# Tuning a nanobody against a Sutterella HigA protein

The target is a HigA family addiction module antidote protein from Sutterella.

Target sequence: MAQQNKGKGRSRRSGSGSTKGQNTLQHPGAVLAQILEDTPTALAAKWFSLSEAELLAVLEGRAPMTAAMAQQAGAVFGTGSAPWLEMQSAWDAAHAETNAPQH

The site is mostly helical. It offers hydrophobic side chains around Trp47 and Trp84, a loop holding Gly78 and Thr79, and an acidic loop holding Glu37 and Asp38. The binder is a 121-residue nanobody, numbered sequentially rather than by an antibody scheme.

Starting sequence: EVQLVESGGGLVQPGGSLTLSCAASGSTVSFYEMAWYRQAPGKKRELVAGISRGGLRYYMDSVKGRFTISRDNAKNSVYLQMNSLRAEDTAVYYCTAKRVDARTLGIYHYWGQGTLVTVSS

Folding the sequences together gives this model.
Amino acid sequence: MAQQNKGKGRSRRSGSGSTKGQNTLQHPGAVLAQILEDTPTALAAKWFSLSEAELLAVLEGRAPMTAAMAQQAGAVFGTGSAPWLEMQSAWDAAHAETNAPQH
Amino acid sequence: EVQLVESGGGLVQPGGSLTLSCAASGSTVSFYEMAWYRQAPGKKRELVAGISRGGLRYYMDSVKGRFTISRDNAKNSVYLQMNSLRAEDTAVYYCTAKRVDARTLGIYHYWGQGTLVTVSS
């Protein structure tokens, strides 16, 4: 257990050391999972008008964050929906192994 | 950066009430999701109640109906009214402020030093 905490500053953004290296694109669900780390899933699912299973699928990167979810995340966390939509779009672009048209 | 100072903890009998206060400085409480967490000896810290940045108030099921979170922007403070206290509410209570950066979605989570609540006969 280390220090996850007494180490002030560590665990969240003071984990510091990685290369900036977080330049890899993340699924927006991964970021949402970090924000919701201490929030019971059943409670968070109600915020998004989802079942727990639907929310977990997004948090685990198995389903996309929809525009409706992005709007709700933007309202609940005060970020607006744009950064969520941009992250999902960037994820989709980086993982679009099909050449199917996407509009 | 926001600094948070809790107060109002103490010893109280089962069934009693207590109000915890959290005074913020360095930034305004309305910019953050404000929440109370608690940690009982030997247990993990757990969320108790919060107010999202968008104003949504929420509670753990075990405290719903007994605890009320509120925010006073003029005093830059957050409160936790705790009624019908039980022995299992004994814990150190922490006020927290969390924000998500709108550009990077980075998460900043700030903690107070904690205030002890003991519910005991």

At the outset, the binder's CDR2 loop lies against target Leu43, Trp47 and Val76 through Gly78, while its CDR3 loop reaches from Ile35 across to Met87. Every structure and binding outcome here is computed, not measured. Each design adds substitutions to the template, meaning the best design so far, and is compared with it.

## V100L/L105V

Problem: Had the binder carried V100L/L105V, would it be predicted to hold the target more firmly?

Solution: No, less firmly. In the template, binder Val100 touches target Ile35 and Thr79, and binder Leu105 nestles among Val31, Thr79, Pro83, Trp84 and Met87. The variant has no reliable placement. Valine may be too short to fill that hydrophobic patch, though either substitution could be responsible.

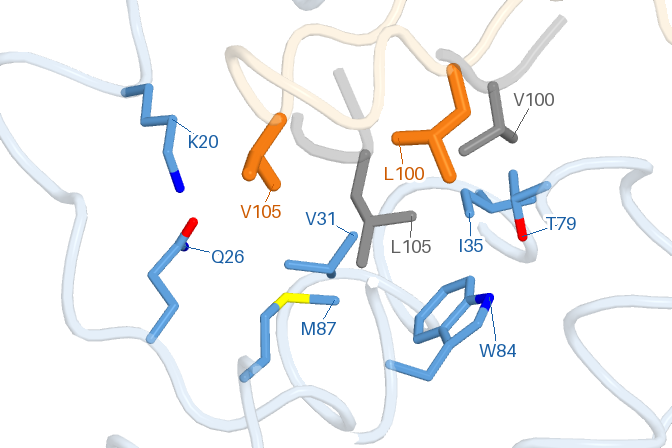
V100L and L105V near target Val31, Ile35, Thr79 and Trp84, with old side chains gray, new ones orange and target residues blue. Only one of the repeated predictions is pictured each time, with dashes for its possible hydrogen bonds; only those that persist from model to model count as bonds in the text.

## L105F/H109R

Problem: What happens to predicted affinity when L105F/H109R enters CDR3?

Solution: It rises. The binder shifts, and its Phe105 meets target Val31, Pro83, Trp84 and Met87 but leaves Thr79. Where His109 only grazed target Asp38, Arg109 forms a salt bridge. A larger hydrophobic surface and a dependable positive charge may both help. This design becomes the template.

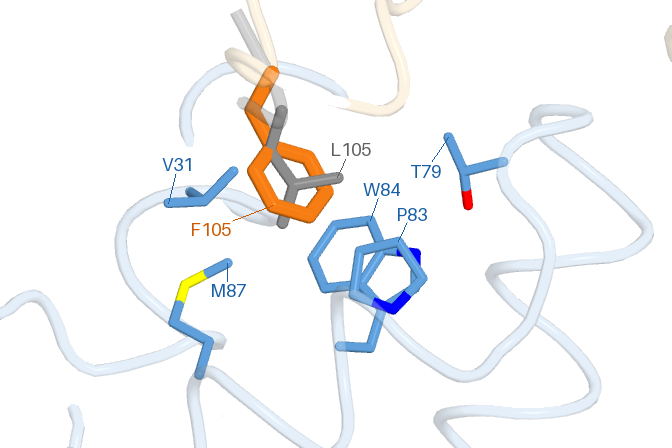
L105F among target Val31, Thr79, Pro83, Trp84 and Met87.

## R53E/A102S

Problem: Is R53E/A102S predicted to be a poorer binder than the template?

Solution: No, an equivalent one, so the template stays. Binder Glu53 still touches target Gly78 but loses arginine's hydrogen bonds to the Val76 and Gly78 backbone. Ser102 rests on target Thr79 as alanine did, and binder Arg109 switches from Asp38 to Glu37. The lost hydrogen bonds appear dispensable here.

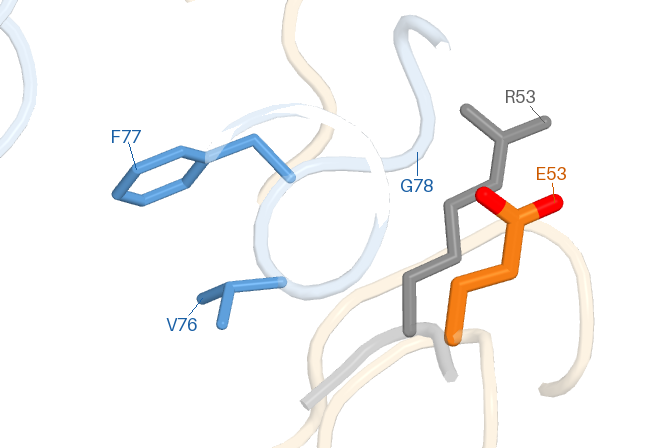
R53E beside target Val76, Phe77 and Gly78.

## Y58S/F105I

Problem: Is Y58S/F105I expected to let the binder engage the target more strongly?

Solution: No, far less strongly, and no trustworthy complex emerges. Serine removes the CDR2 ring that lies against target Leu43 and Trp47, while isoleucine replaces the CDR3 ring beside target Trp84. Shrinking both side chains plausibly weakens separate hydrophobic anchors at once.

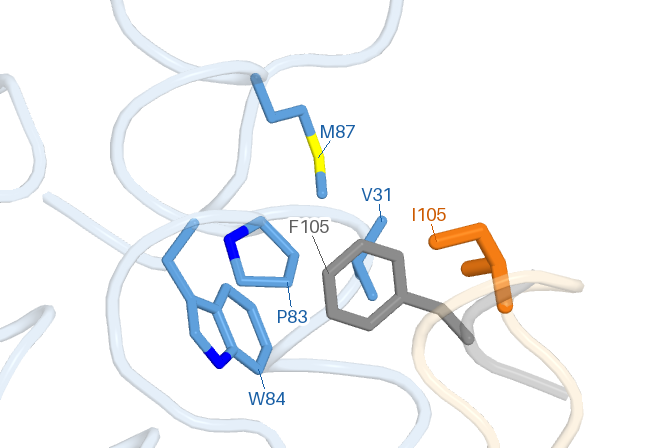
F105I overlaid on the template's pose, with target Val31, Pro83, Trp84 and Met87.

## G54F/R109Y

Problem: With G54F/R109Y, would the modelled grip on the target be firmer?

Solution: No, much weaker, with the binder's position left uncertain. Tyrosine cannot reproduce Arg109's salt bridge to target Asp38. Phenylalanine also adds bulk where binder Gly54 just brushes target Ala75, so lost charge, crowding or both could be at work.

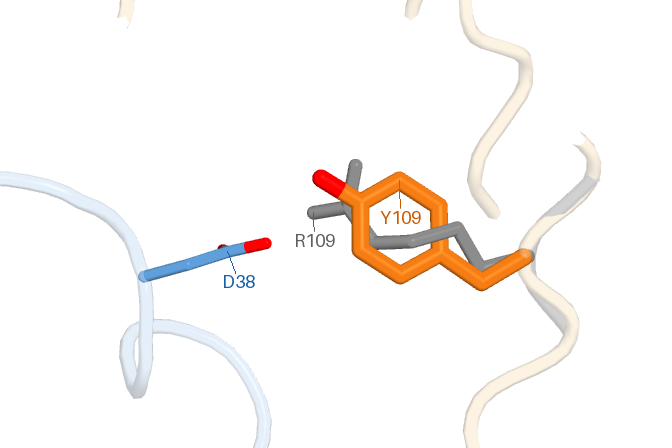
R109Y superimposed on the template's pose beside target Asp38.

## Y58K/R109F

Problem: How does computed affinity respond to Y58K/R109F?

Solution: It falls sharply, and the binder finds no convincing seat. Lysine puts a flexible, charged chain where tyrosine covered target Leu43 and Trp47, while phenylalanine offers no charge to target Asp38. Each new side chain seems mismatched to its surroundings.

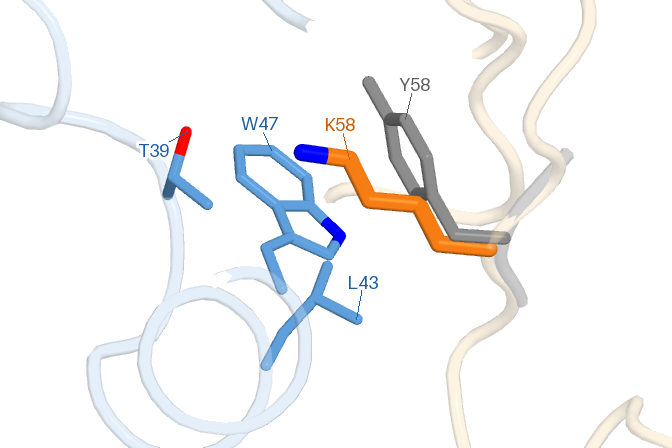
Y58K laid over the template's pose, with target Thr39, Leu43 and Trp47.

## Y58I/A102H

Problem: Does Y58I/A102H make a poorer predicted binder than the template?

Solution: Yes, a poorer one. Yet binder Ile58 keeps target Leu43 and Trp47, and His102 keeps target Thr79. New contacts even appear, including a salt bridge from binder Lys98 to target Glu37. The contacts do not explain this loss: touching the same residues need not mean fitting them equally well.

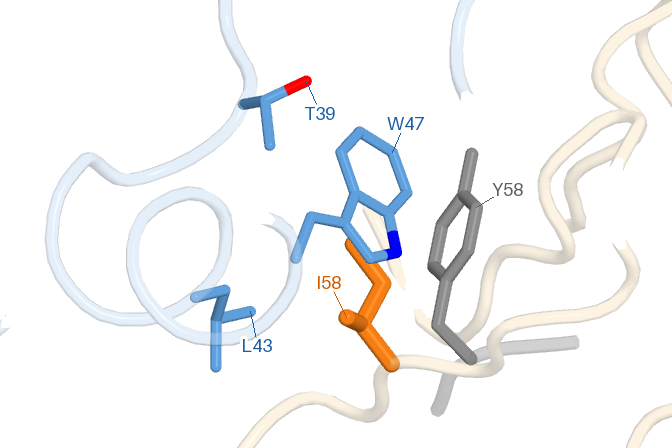
Y58I beside target Thr39, Leu43 and Trp47.

## L56I/R109G

Problem: Will L56I/R109G strengthen the predicted engagement?

Solution: No, it weakens greatly, leaving no dependable pose. Glycine deletes the side chain that pairs with target Asp38 and makes the backbone more flexible. Isoleucine changes the branching where binder Leu56 leans on target Trp47. The lost arginine is the likelier cause, but the effects are not separated.

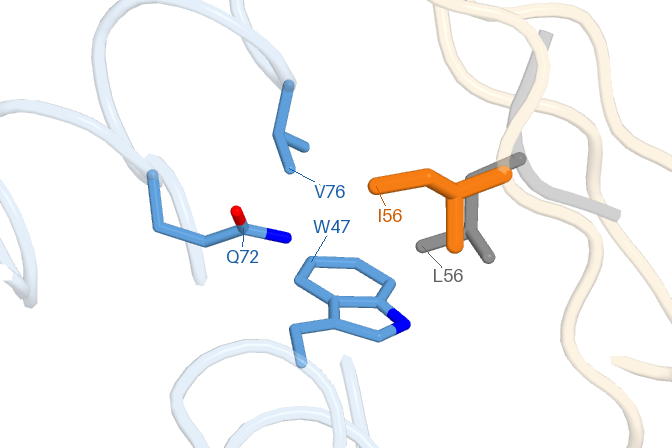
L56I near target Trp47, Gln72 and Val76.

## F105L/R109D

Problem: Had the template carried F105L/R109D, would its predicted hold be firmer?

Solution: No, far looser, and the complex cannot be placed with confidence. Leu105 restores the original residue at the target's Trp84 patch, so this design differs from the start only by Asp109. That points toward repulsion between the new negative charge and target Glu37 and Asp38.

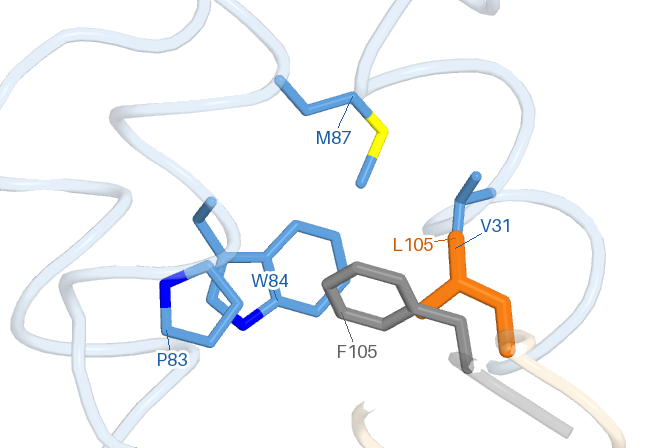
F105L mapped onto the template's pose among target Val31, Pro83, Trp84 and Met87.

## F105M/I107L

Problem: What does F105M/I107L do to modelled affinity?

Solution: It holds steady, and the template is retained. In a shifted pose, binder Met105 covers phenylalanine's patch plus target Thr79. Leu107 trades target Gln34 and Ile35 for Glu37, which also gains a salt bridge from binder Arg109. Long, flexible methionine seems a workable stand-in for the ring.

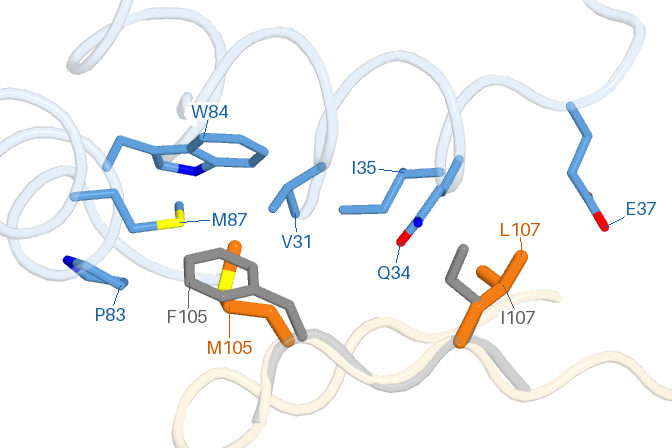
F105M and I107L with target residues including Gln34, Ile35, Glu37 and Trp84.

## Y58A/F105Y

Problem: Is Y58A/F105Y expected to bind more poorly than the template?

Solution: Yes, much more poorly, with no credible bound arrangement. Alanine strips away most of the surface that meets target Leu43 and Trp47. Tyr105 brings a hydroxyl to the greasy patch around target Trp84, where burying a polar group may be costly. Either could drive the result.

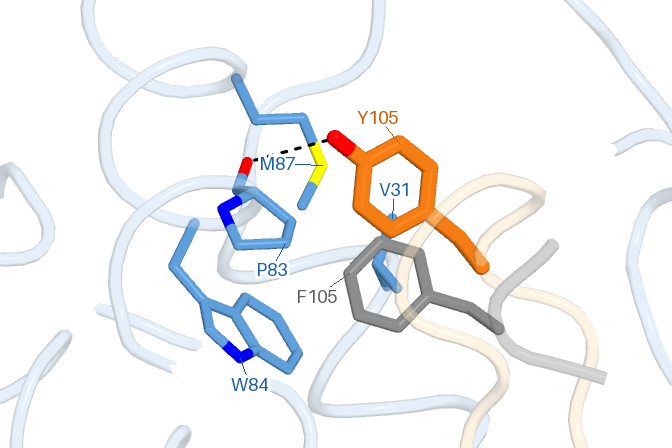
F105Y near target Val31, Pro83, Trp84 and Met87.

## A102E/R109T

Problem: Will A102E/R109T give stronger computed binding?

Solution: No, far weaker, and the pose is unresolved. Glutamate replaces a small side chain resting on target Thr79, and threonine gives up the salt bridge to target Asp38. Both make CDR3 more negative, which probably suits this partly acidic site badly.

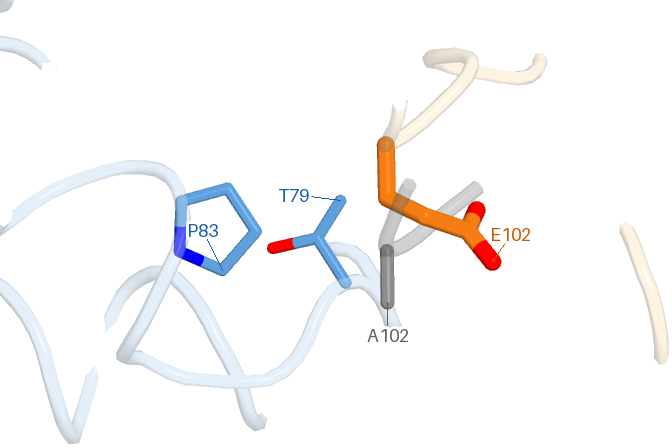
A102E beside target Thr79 and Pro83.

## G54L/I107Y

Problem: Would G54L/I107Y give the binder a firmer predicted hold?

Solution: No, about as firm as before, so neither substitution is kept. The binder repositions, with Leu54 against target Ala75 and Val76. Its Tyr107 touches target Gly9 and Ile35 and hydrogen bonds to Glu37. Meanwhile, binder Ser52 leaves target Val76, and Arg109 loses its bridge to Asp38. Gains and losses may cancel.

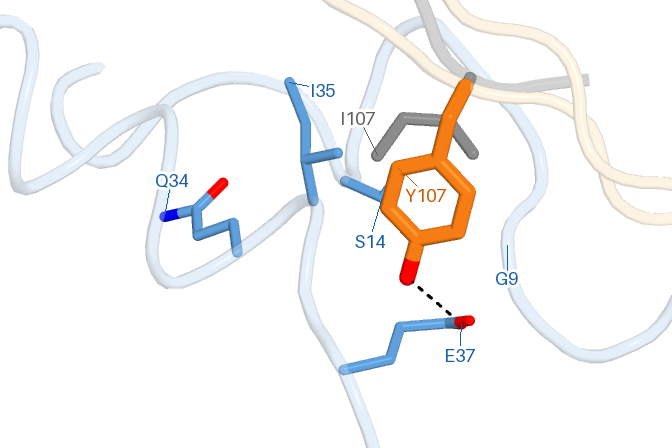
I107Y near target Gly9, Gln34, Ile35 and Glu37, with the old binder overlaid on the new pose.

## K98L/R109H

Problem: Where does predicted affinity go with K98L/R109H?

Solution: It drops steeply, and no reliable complex remains. In the template, binder Lys98 hydrogen bonds to the target's Ile35 backbone and joins Arg109 in pairing with Asp38. Leucine's side chain can do neither, and histidine is mostly neutral, so the acidic loop probably loses its charged partners.

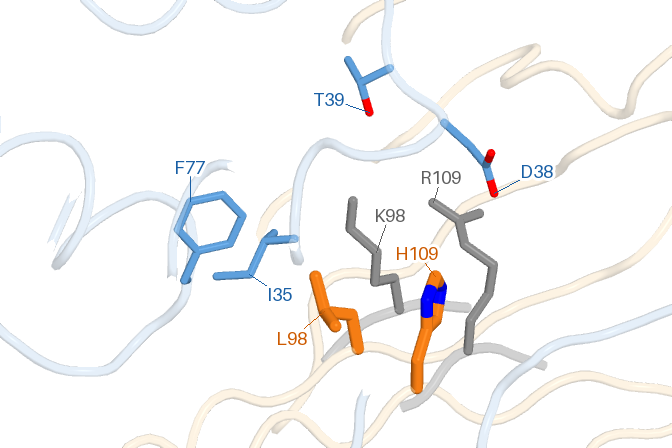
K98L and R109H with target Ile35, Asp38, Thr39 and Phe77.

## E33P/Y58F

Problem: Is E33P/Y58F modelled as a poorer binder than the template?

Solution: Yes, far poorer, with no settled pose. Binder Glu33, in CDR1, only skims target Trp47 and Phe77, but proline may distort the backbone there. Phe58 retains the ring that faces target Leu43 and Trp47. Proline is the more obvious suspect, though the missing tyrosine hydroxyl could also matter.

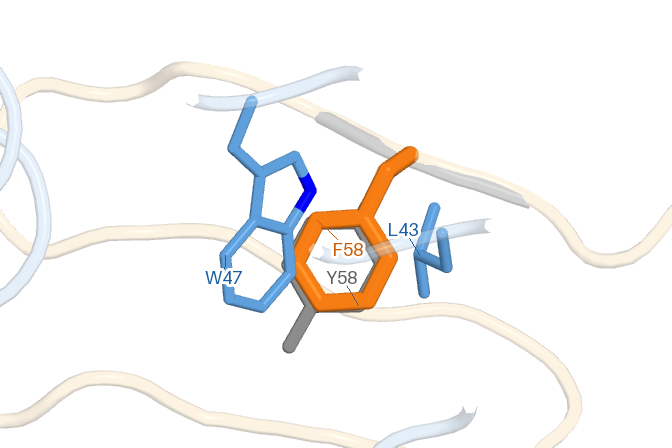
Y58F placed on the template's pose beside target Leu43 and Trp47.

## I107V/R109H

Problem: Is I107V/R109H predicted to engage the target more strongly?

Solution: No, less strongly. The pose moves, and binder Val107 keeps target Ile35 but loses Gln34. His109 makes only glancing contact with target Gly9 and Asp38, and binder Tyr37 loses its hydrogen bond to Asp38. The setback is milder than with K98L/R109H, suggesting that Lys98 matters in its own right.

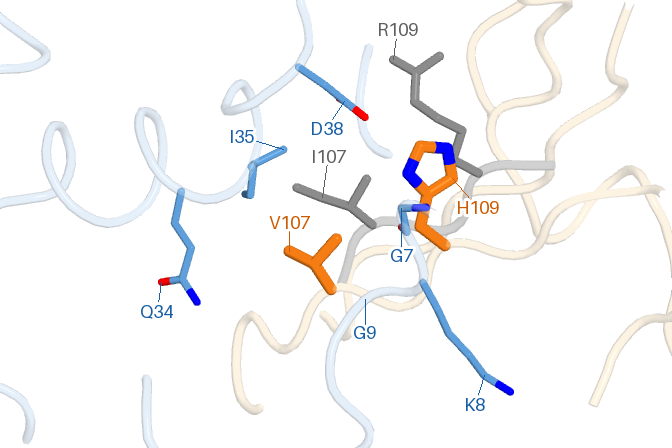
I107V and R109H near target Gly9, Gln34, Ile35 and Asp38.

## E33M/Y108S

Problem: Had the binder carried E33M/Y108S, would it be expected to hold on more firmly?

Solution: Yes, far more firmly, and both substitutions are kept. Binder Met33 settles against target Trp47 and Phe77, which glutamate hardly reached. Elsewhere, binder Gly54 gains a backbone hydrogen bond with target Ala75, Lys98 bridges to Glu37, and Phe105 adds Ile35. Binder Arg53 loses its hydrogen bond to Gly78, and Arg109 its bridge to Asp38.

Replacing a charge with a pliable hydrophobic chain beside aromatic rings is the likeliest explanation. Binder position 108 has no consistent target contact before or after, but serine could help indirectly through the shape of CDR3.

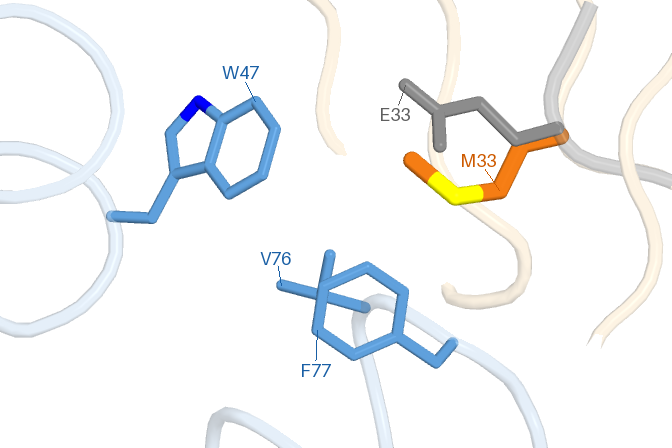
E33M beside target Trp47, Val76 and Phe77.

## E33M/L105F/Y108S/H109R: what the predictions favor

The best design overall carries E33M/L105F/Y108S/H109R. It is predicted to bind far better than the start, with a confidently modelled interface.

Final sequence: EVQLVESGGGLVQPGGSLTLSCAASGSTVSFYMMAWYRQAPGKKRELVAGISRGGLRYYMDSVKGRFTISRDNAKNSVYLQMNSLRAEDTAVYYCTAKRVDARTFGISRYWGQGTLVTVSS

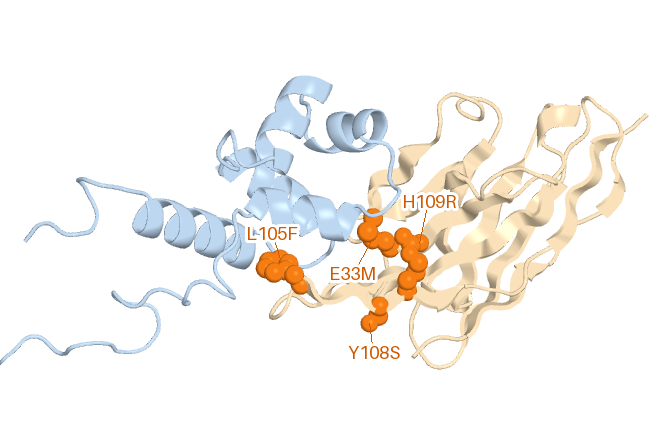
The whole final complex, with the target pale blue, the binder pale orange and side chains that differ from the start as orange spheres.

Because substitutions come in pairs, lessons about single positions are inferences. The predictions favor hydrophobic cover for target Trp47 and its neighbors, supplied by binder Met33, Leu56 and Tyr58. Every design that replaces Tyr58 fares worse. At the target's Trp84 patch, they favor a sizeable nonpolar residue at binder position 105, such as phenylalanine or methionine. Designs with valine, isoleucine or tyrosine there all lose ground.

The target's acidic loop appears to want positive partners. Binder Lys98 and Arg109 both end up paired with Glu37, while framework Tyr37 hydrogen bonds to Asp38. The charge seems to matter more than which acid it meets, since Arg109 can change partners but every design that removes it falls behind.

Binder positions 53, 54, 102 and 107 accept some changes without predicted gain. Overall, the predictions favor keeping both hydrophobic patches covered and positions 98 and 109 positive, while avoiding proline at 33, small or charged residues at 58, and added negative charge at 102 or 109.